Q: An exposed aspartate sits amid the helical site on this target, an Hpt domain protein from Aeoliella.

The target is: MSPQSVPATLRRSELGKLVDLFVSELPLRLSVIEQLVSANDRESLCRAAHQLKSSAGSYGFGDLCLYAGRVEALCRSSQTSQELLLEAVDELLDQAHRVAA

The starting binder, a nanobody, is: QVQLQESGGGLVQAGDSLRLSCTTSGSTFGITYMGWFRQAPGEEREFGASIRWAGRTNYADSVKGRFTISRDNAKNTVYLQMNSLKAEDTAVYYCAAARYARGPGVEGFDYWGQGTQVTVSS

Predicted structure:
């Protein structure tokens, strides 16, 4: 069963609640990302970015999905400079705060 | 309900250094974009420097090379290190903040401190 097969009436009431929950939990997810960046824990940051990418994509937040995917990809590469990773994190945080606003 | 409190202003001589601090309090979640502006008497508020949460900086040409903006996220504090001060740097310095980056103009910031006076005598 695909996510897009949810009936329209159920989708309106249930999908809306799931989107609201995602947005309400976004500050906590961003706080975790900030902690992982501060700890220089790239493996955990990669997993957190992947989870955010997946959730954002599922709920139709395409730009957020894109920026989370970039952080994920940069965390995976051993050649990524810290400066490049931090720039991507700043872009992700900016996009996420636009959604949470 | 975000409050910004500047400190570190004062009277110094040309050539001196001075470090300003700005601490945020209240509903600080998501305050990721911070900056310093300055305003001389009779002039418009002028952008000096900005910094994003992870440390990306931007500087006005008039202060580039002499001023350094930095932040300590654990303390919710942003700093402006001002070196080689000139009489032209005399102004009220304002800390500014926003939840995301919207550019270096005054309109790019939502929260403002009350300002701290910096006076540079020659």
């Amino acid at each position: 069963m695909s996510p897009q097969s949810v009936p329209a009436t159920l989708r309106r009431s249930e999908l809306g609640k799931l989107v609201d929950l995602f947005v309400s939990e976004l500050p906590l997810r961003l706080s975790v990302i900030e902690q992982l960046v501060s700890a220089n824990d790239r493996e955990s940051l990669c997993r957190a970015a992947h989870q955010l990418k997946s959730s954002a994509g599922s709920y139709g937040f395409g730009d957020l999905c894109l920026y989370a995917g970039r952080v994920e990809a940069l965390c995976r590469s051993s050649q990524t400079s810290q400066e490049l990773l931090l720039e991507a994190v700043d872009e992700l945080l900016d996009q996420a705060h636009r959604v949470a606003a | 309900q975000v409050q910004l409190q500047e400190s570190g202003g004062g009277l110094v001589q040309a050539g001196d250094s001075l470090r300003l601090s700005c601490t945020t309090s209240g509903s600080t979640f998501g305050i990721t974009y911070m900056g310093w502006f300055r305003q001389a008497p009779g002039e418009e508020r002028e952008f000096g420097a900005s910094i994003r949460w992870a440390g990306r900086t931007n500087y006005a040409d008039s202060v580039k090379g002499r001023f350094t903006i930095s932040r300590d996220n654990a303390k919710n504090t942003v700093y402006l290190q001002m070196n080689s001060l000139k009489a032209e740097d005399t102004a009220v310095y304002y800390c500014a903040a926003a939840r995301y980056a919207r550019g270096p103009g005054v309109e790019g910031f939502d929260y403002w401190g009350q300002g701290t006076q910096v006076t540079v005598s020659s």

How do they meet?

A: The binder's CDR2 loop gathers around that aspartate, target Asp90, while CDR1 and CDR3 reach target His97. All structures and binding effects here are computed, not measured. Numbering is sequential along each chain; mutated residues are the binder's, and the partners they touch are the target's.

Q: Binder Thr32 touches His97, Arg52 meets Asp90 and forms a salt bridge with Glu91, and Gly55 grazes Asp90. Would Thr32→Asp, Arg52→Lys and Gly55→Asp help or hurt?

A: Hurt badly, with no reliable binding pose predicted. The acidic site may repel the added carboxylates.

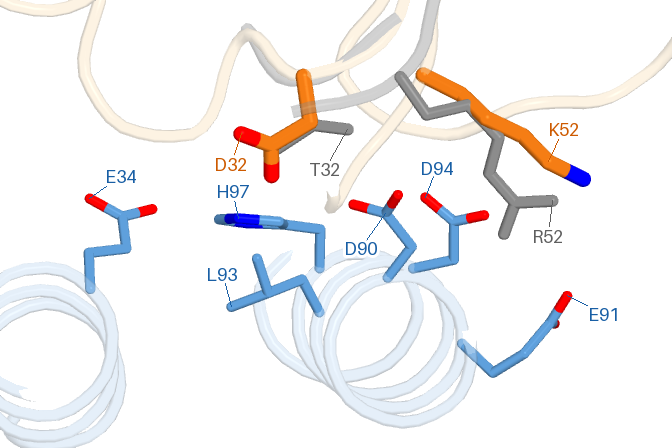
Arg52→Lys and Thr32→Asp overlaid on the earlier pose, old side chains gray and new orange, with target residues including Asp90 and His97 in blue. Throughout, dashed lines are the polar contacts of just the one model drawn; the discussion ignores those that don't recur across predictions.

Q: Binder Ala54 touches Leu86 and hydrogen-bonds to Asp90 through backbone, while Arg56 pairs with Glu91. Does binding survive Arg52→Gln, Ala54→His and Arg56→Asp intact?

A: No, predicted binding weakens sharply, leaving no settled pose. Lost positive charge or crowding at 54 could be responsible.

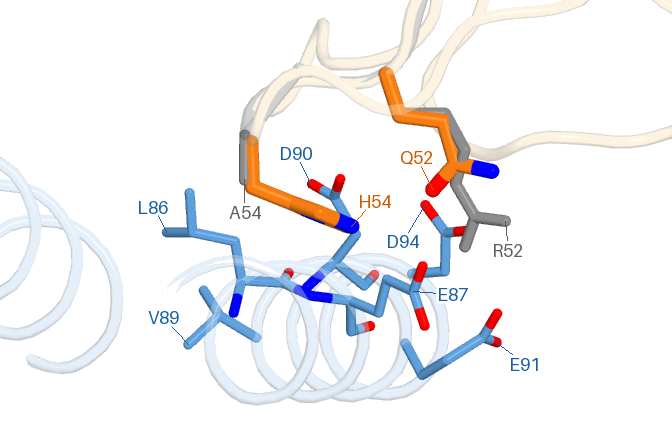
Arg52→Gln and Ala54→His overlaid on the earlier pose near target Leu86, Asp90 and Glu91.

Q: Does Arg52→Leu alone, removing one Glu91 partner, reduce affinity?

A: Yes, predicted affinity falls steeply, and the pose is uncertain. This design seems to depend on that arginine.

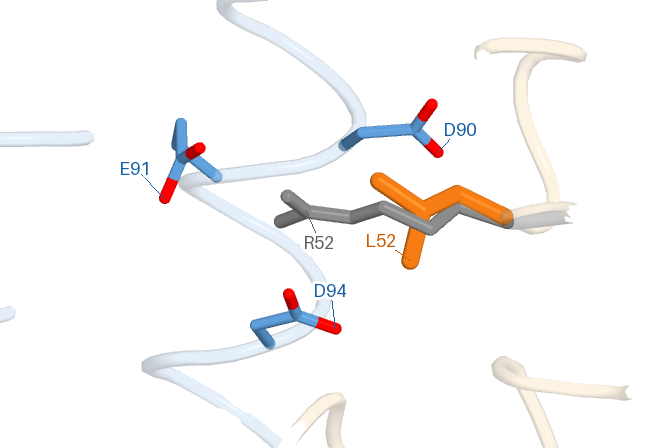
Arg52→Leu overlaid on the earlier pose near target Asp90 and Glu91.

Q: Binder Arg99 only brushes His97. What do Arg52→Tyr and Arg99→Lys do?

A: They greatly loosen the modelled interaction, and no clear pose emerges. Losing the same salt bridge is a plausible cause.

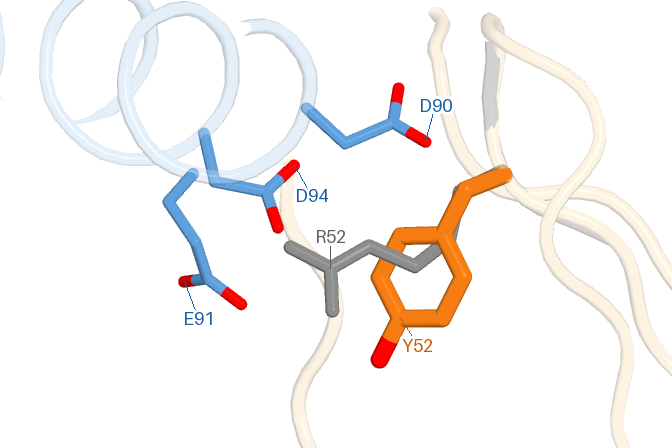
Arg52→Tyr overlaid on the earlier pose near target Asp90 and Glu91.

Q: Binder Asn58 has no lasting contact. Will the target be bound less tightly after Asn58→Glu?

A: No, more tightly in the prediction, so this variant replaces the start as the reference, the best design so far and the base for further mutations. Glu58 has no stable partner either, so contacts don't explain the gain.

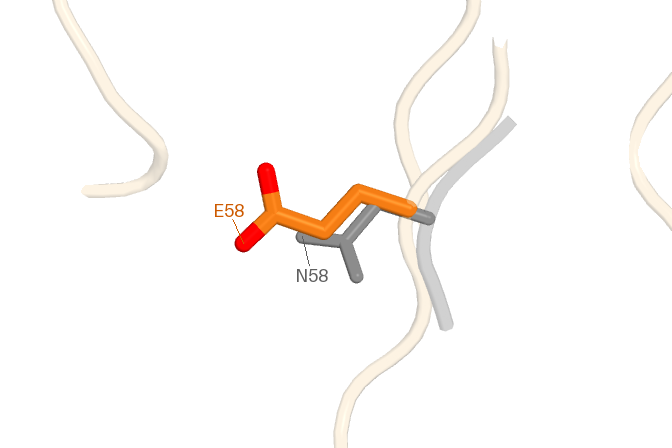
Asn58→Glu, with no target residue close enough to draw.

Q: Binder Gly30 skims His97, and Thr32 rests against it. Would Gly30→Leu and Thr32→Gln help or hurt?

A: They hurt predicted binding greatly. Gln32 hydrogen-bonds to Asp90 and touches Leu93 and His97, but Leu30 finds no steady partner. Binder Arg52 loses its salt bridge and binder Tyr100 its Asp94 contact, which may outweigh the new bonds.

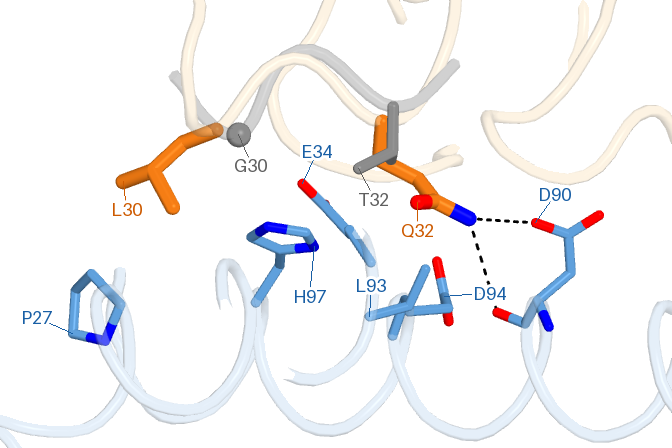
Thr32→Gln and Gly30→Leu near target Asp90, Leu93 and His97.

Q: Does binding survive Thr32→Pro, at that same His97 contact?

A: No, it is predicted to weaken severely, with no dependable pose. Proline restricts the backbone and may distort CDR1.

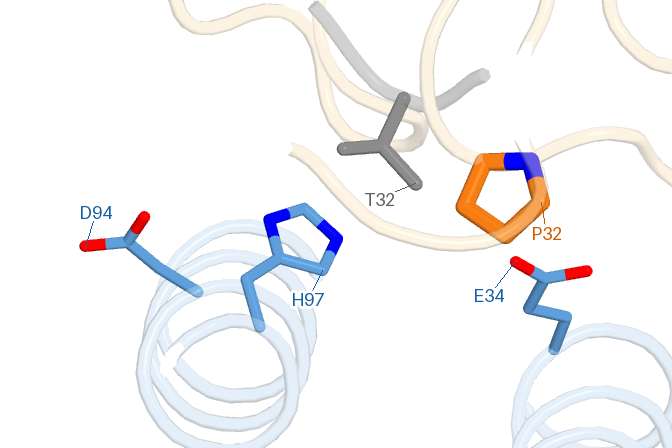
Thr32→Pro near target Glu34, Asp94 and His97.

Q: Binder Phe29 lies against Pro27 and shares His97 with Thr32. Do Phe29→Met and Thr32→His reduce affinity?

A: No, they raise predicted affinity, and this becomes the reference. Met29 keeps only Pro27, but His32 spans Asp90, Leu93, Asp94 and His97. Binder Ala54 adds packing against Val89 and Asp90, and binder Arg56 against Asp90. The histidine ring probably fills space that threonine leaves open.

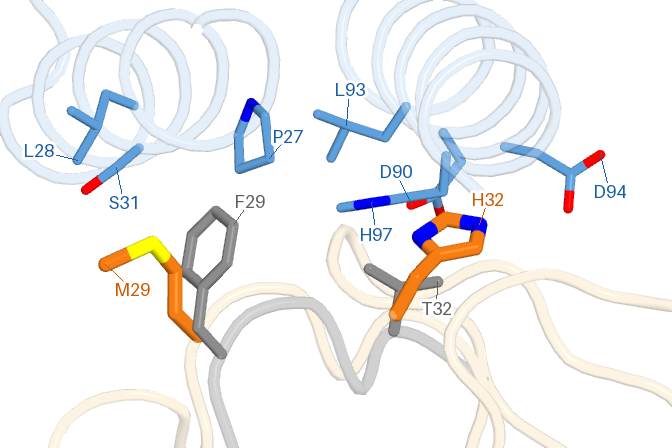
Thr32→His and Phe29→Met near target Pro27, Asp94 and His97.

Q: Binder Ala54 nestles against Leu86, Val89 and Asp90, and binder Ala101 has backbone hydrogen bonds with Asp94 and Arg98. What do Ala54→Leu and Ala101→Tyr do?

A: They loosen the predicted interaction markedly. Tyr101 keeps those bonds, but Leu54 trades Leu86 for Leu93, while binder Trp53 loses Val37, Leu93 and its backbone bond to Asp90. Leucine seems to displace its neighbour.

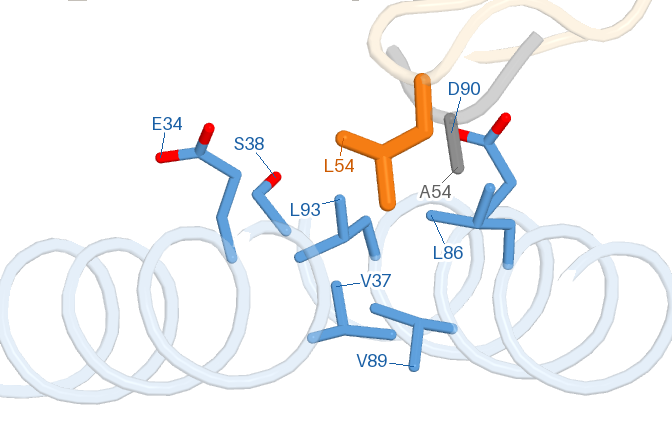
Ala54→Leu near target Leu86, Val89 and Leu93.

Q: Binder Trp53 covers Glu34, Val37 and Leu93. Will binding be less tight after Trp53→Arg with the reversions Met29→Phe and His32→Thr?

A: Yes, far less tight by prediction, without a trustworthy pose. Arginine probably suits that largely nonpolar patch poorly, though His32 is lost too.

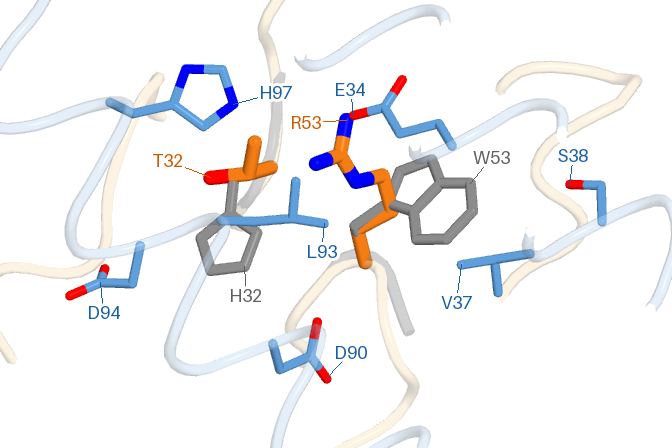
Trp53→Arg and His32→Thr overlaid on the earlier pose near target Val37, Leu93 and His97.

Q: Binder Tyr100 touches target His97, Arg98 and Ala101; binder Gly30 and His32 also border His97. Would Gly30→Asp, His32→Phe and Tyr100→Ile help or hurt?

A: Hurt heavily, with no convincing pose predicted. Added acid, lost histidine polarity or the missing tyrosine ring could each contribute.

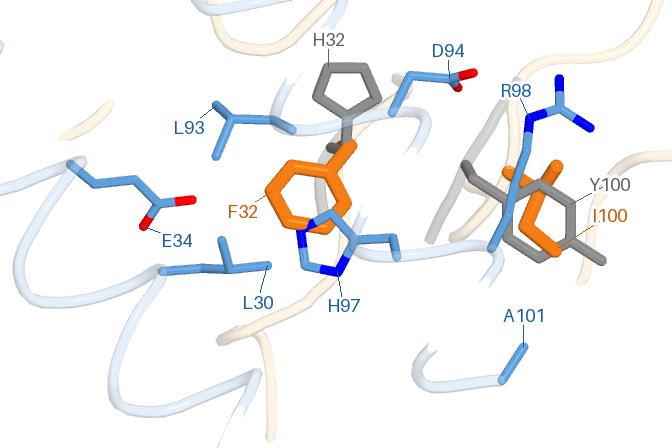
His32→Phe and Tyr100→Ile overlaid on the earlier pose near target Asp94, His97 and Arg98.

Q: Binder Met29 touches Pro27, Ala101 bonds through backbone, and Gly105 has no regular partner. Does binding survive Met29→Phe, Ala101→Tyr and Gly105→Thr?

A: Yes, predicted binding is about the same, and the reference stays. Those contacts persist, though binder Arg56 stops packing against Asp90. Tyr101 appears tolerated, which points to Leu54 in the earlier pair.

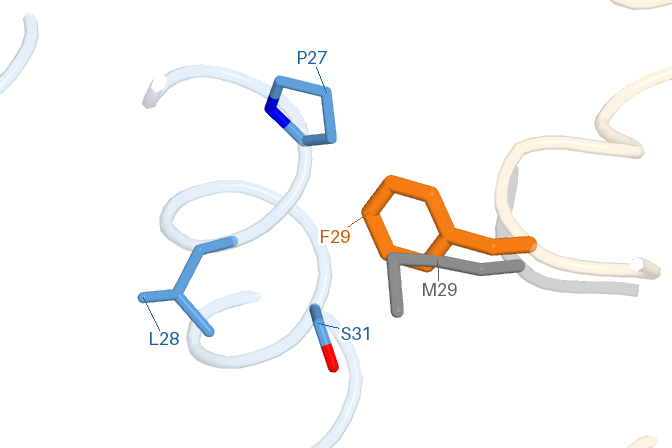
Met29→Phe near target Pro27, Leu28 and Ser31.

Q: Binder Gly55 and Arg56 make backbone bonds to Asp90, and Arg56 pairs with Glu91. Do Gly55→Asn and Arg56→Val reduce affinity?

A: Yes, computed affinity drops greatly, and the pose is unresolved. The turn may need glycine's flexibility, arginine's charge or both.

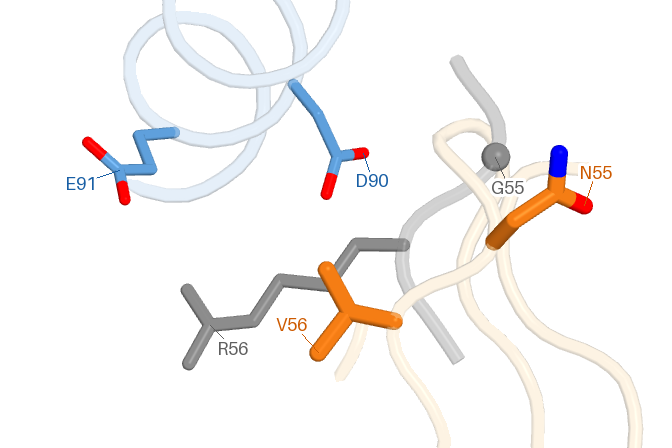
Arg56→Val and Gly55→Asn overlaid on the earlier pose near target Asp90 and Glu91.

Q: What do Gly30→Leu, at the edge of His97, and Ala101→Ile, beside Asp94 and Arg98, do?

A: They loosen the modelled interaction a great deal. Ile101 adds packing against Asp94, and Leu30 again lacks a partner. Binder Trp53 gains Val89 and Arg56 pairs with Glu87, but binder Ala54 loses Val89, and Gly55 and Arg56 lose their backbone bonds to Asp90. That shift in CDR2 may be the cost.

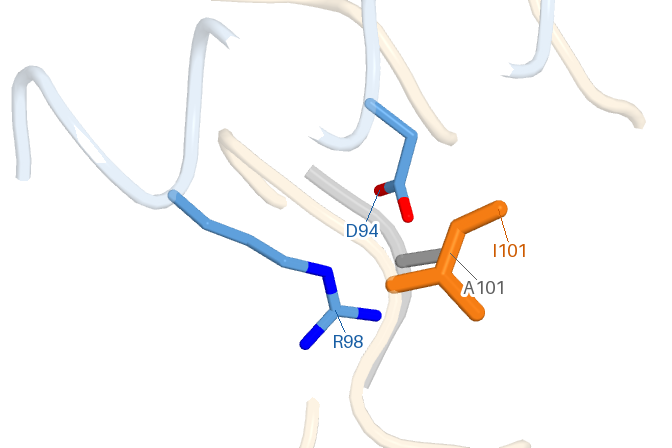
Ala101→Ile near target Asp94 and Arg98.

Q: Binder Arg52 now only leans on Asp90, with Met29 on Pro27 and Ala101 bonded to Asp94 and Arg98. Will the target be bound less tightly after Met29→Phe, Arg52→Leu and Ala101→Glu?

A: No, more tightly in the prediction, making this the reference. Phe29 regains His97, Leu52 touches Asp90, and binder His32 gains a hydrogen bond to Asp94. Glu101 keeps the backbone bonds despite Asp94's like charge nearby. Leu52, damaging in the starting design, is perhaps tolerated because the salt bridge is already gone and His32 adds support. No single mutation can take the credit.

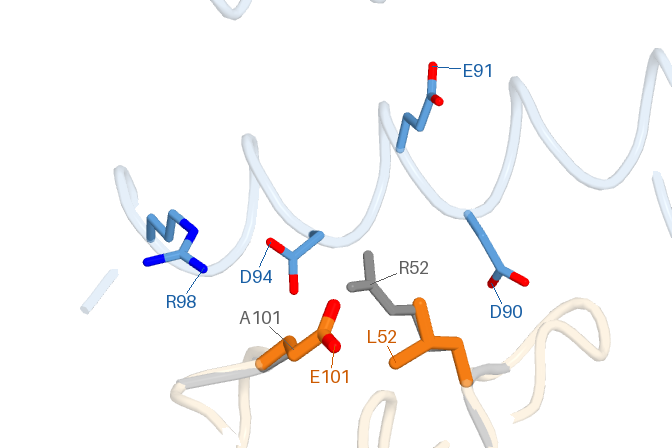
Ala101→Glu and Arg52→Leu near target Asp90, Asp94 and Arg98.

Q: Binder Phe29 touches Pro27 and His97, and Gly55 bonds to Asp90. Would Phe29→Trp and Gly55→Phe help or hurt?

A: They hurt predicted binding badly. Trp29 adds target Ala100 and a bond to Pro27's backbone, and Phe55 reaches Glu83. But binder His32 loses its Asp90 packing and an Asp94 bond, and binder Ala54 loses Val89, suggesting that the added bulk unseats the centre.

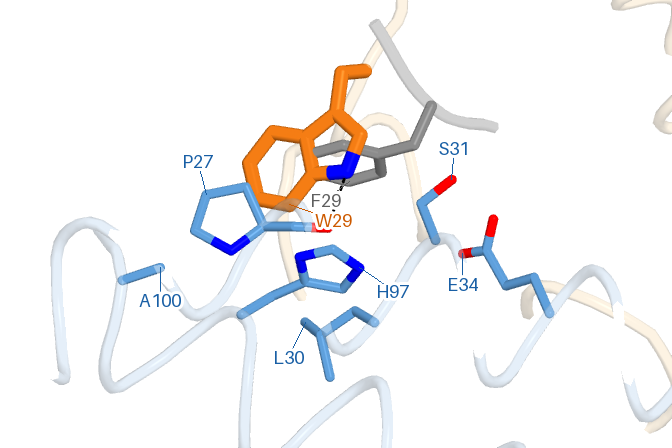
Phe29→Trp near target Pro27, His97 and Ala100.

Q: Binder Leu52 rests on Asp90, and Arg56 bonds to it through backbone. Does binding survive Leu52→Asp and Arg56→Met?

A: No, it weakens drastically in the prediction, with no secure pose. A more negative CDR2 is probably repelled by target Asp90 and Glu91.

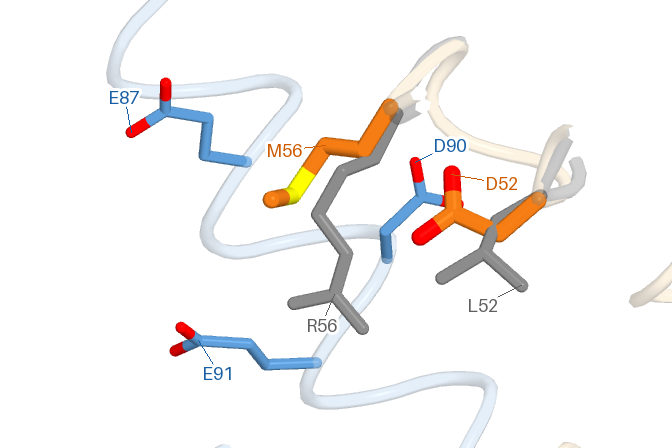
Arg56→Met and Leu52→Asp overlaid on the earlier pose near target Glu87, Asp90 and Glu91.

Q: Binder His32 bonds to Asp94, and Ala54 fits against Leu86, Val89 and Asp90. Do His32→Arg and Ala54→Arg reduce affinity?

A: Yes, expected affinity plunges, and no pose is credible. Despite their complementary charge, arginines are likely too long for these snug positions.

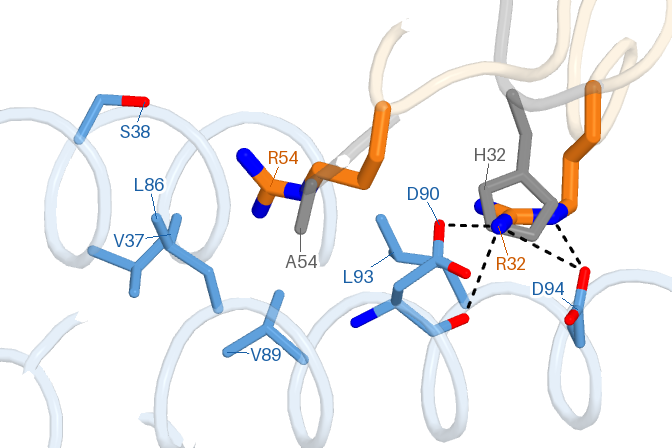
His32→Arg and Ala54→Arg near target Leu86, Asp90 and Asp94.

Q: What do Phe29→Val, Leu52→Asn and Trp53→Pro do, at the contacts with Pro27, Asp90 and the Val37 patch respectively?

A: They loosen the predicted interaction severely, leaving the placement uncertain. Two aromatic surfaces disappear, and proline may bend CDR2.

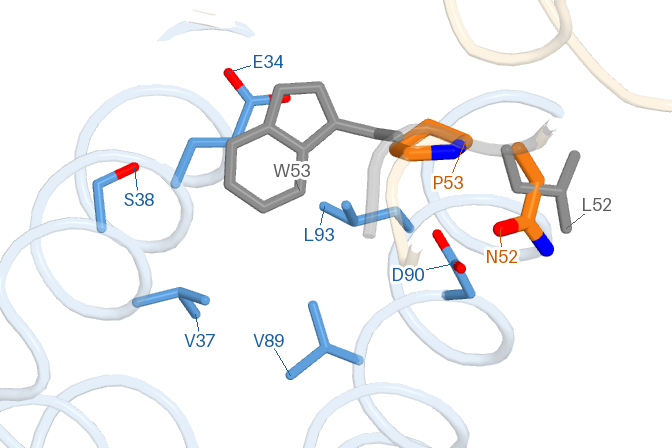
Trp53→Pro and Leu52→Asn overlaid on the earlier pose near target Val37, Asp90 and Leu93.

Q: Which design comes out best?

A: The one carrying Thr32→His, Arg52→Leu, Asn58→Glu and Ala101→Glu. It is predicted to bind far better than the start, with a confidently modelled interface.

Its sequence is: QVQLQESGGGLVQAGDSLRLSCTTSGSTFGIHYMGWFRQAPGEEREFGASILWAGRTEYADSVKGRFTISRDNAKNTVYLQMNSLKAEDTAVYYCAAARYERGPGVEGFDYWGQGTQVTVSS

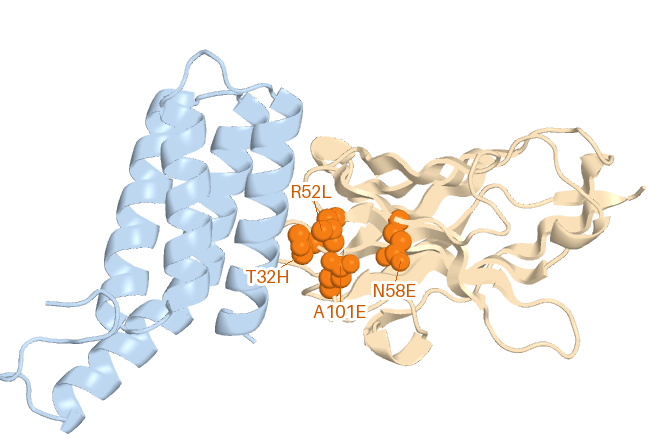
The final complex, target pale blue and binder pale orange, with side chains that differ from the start as orange spheres.

Q: What does this target want from a binder?

A: The predictions favor a CDR2 turn, binder residues 53 to 56, that holds target Asp90 through backbone hydrogen bonds. Within it, they favor a large aromatic Trp53 over target Val37 and Leu93, small Ala54 and Gly55, and a retained Arg56. Elsewhere on the binder, they favor His32's polar ring beside Asp94, and aromatics at 29 and 100 against His97, although methionine also serves at 29. Binder position 101 bonds through backbone and accepts varied side chains, while 52 accepts leucine only in the later setting.

They disfavor acids at binder 52, 55 and 56, bulk at 30, 54 and 55, and proline at 32 or 53. Most of those mutations come in combinations, so their individual costs remain inferences.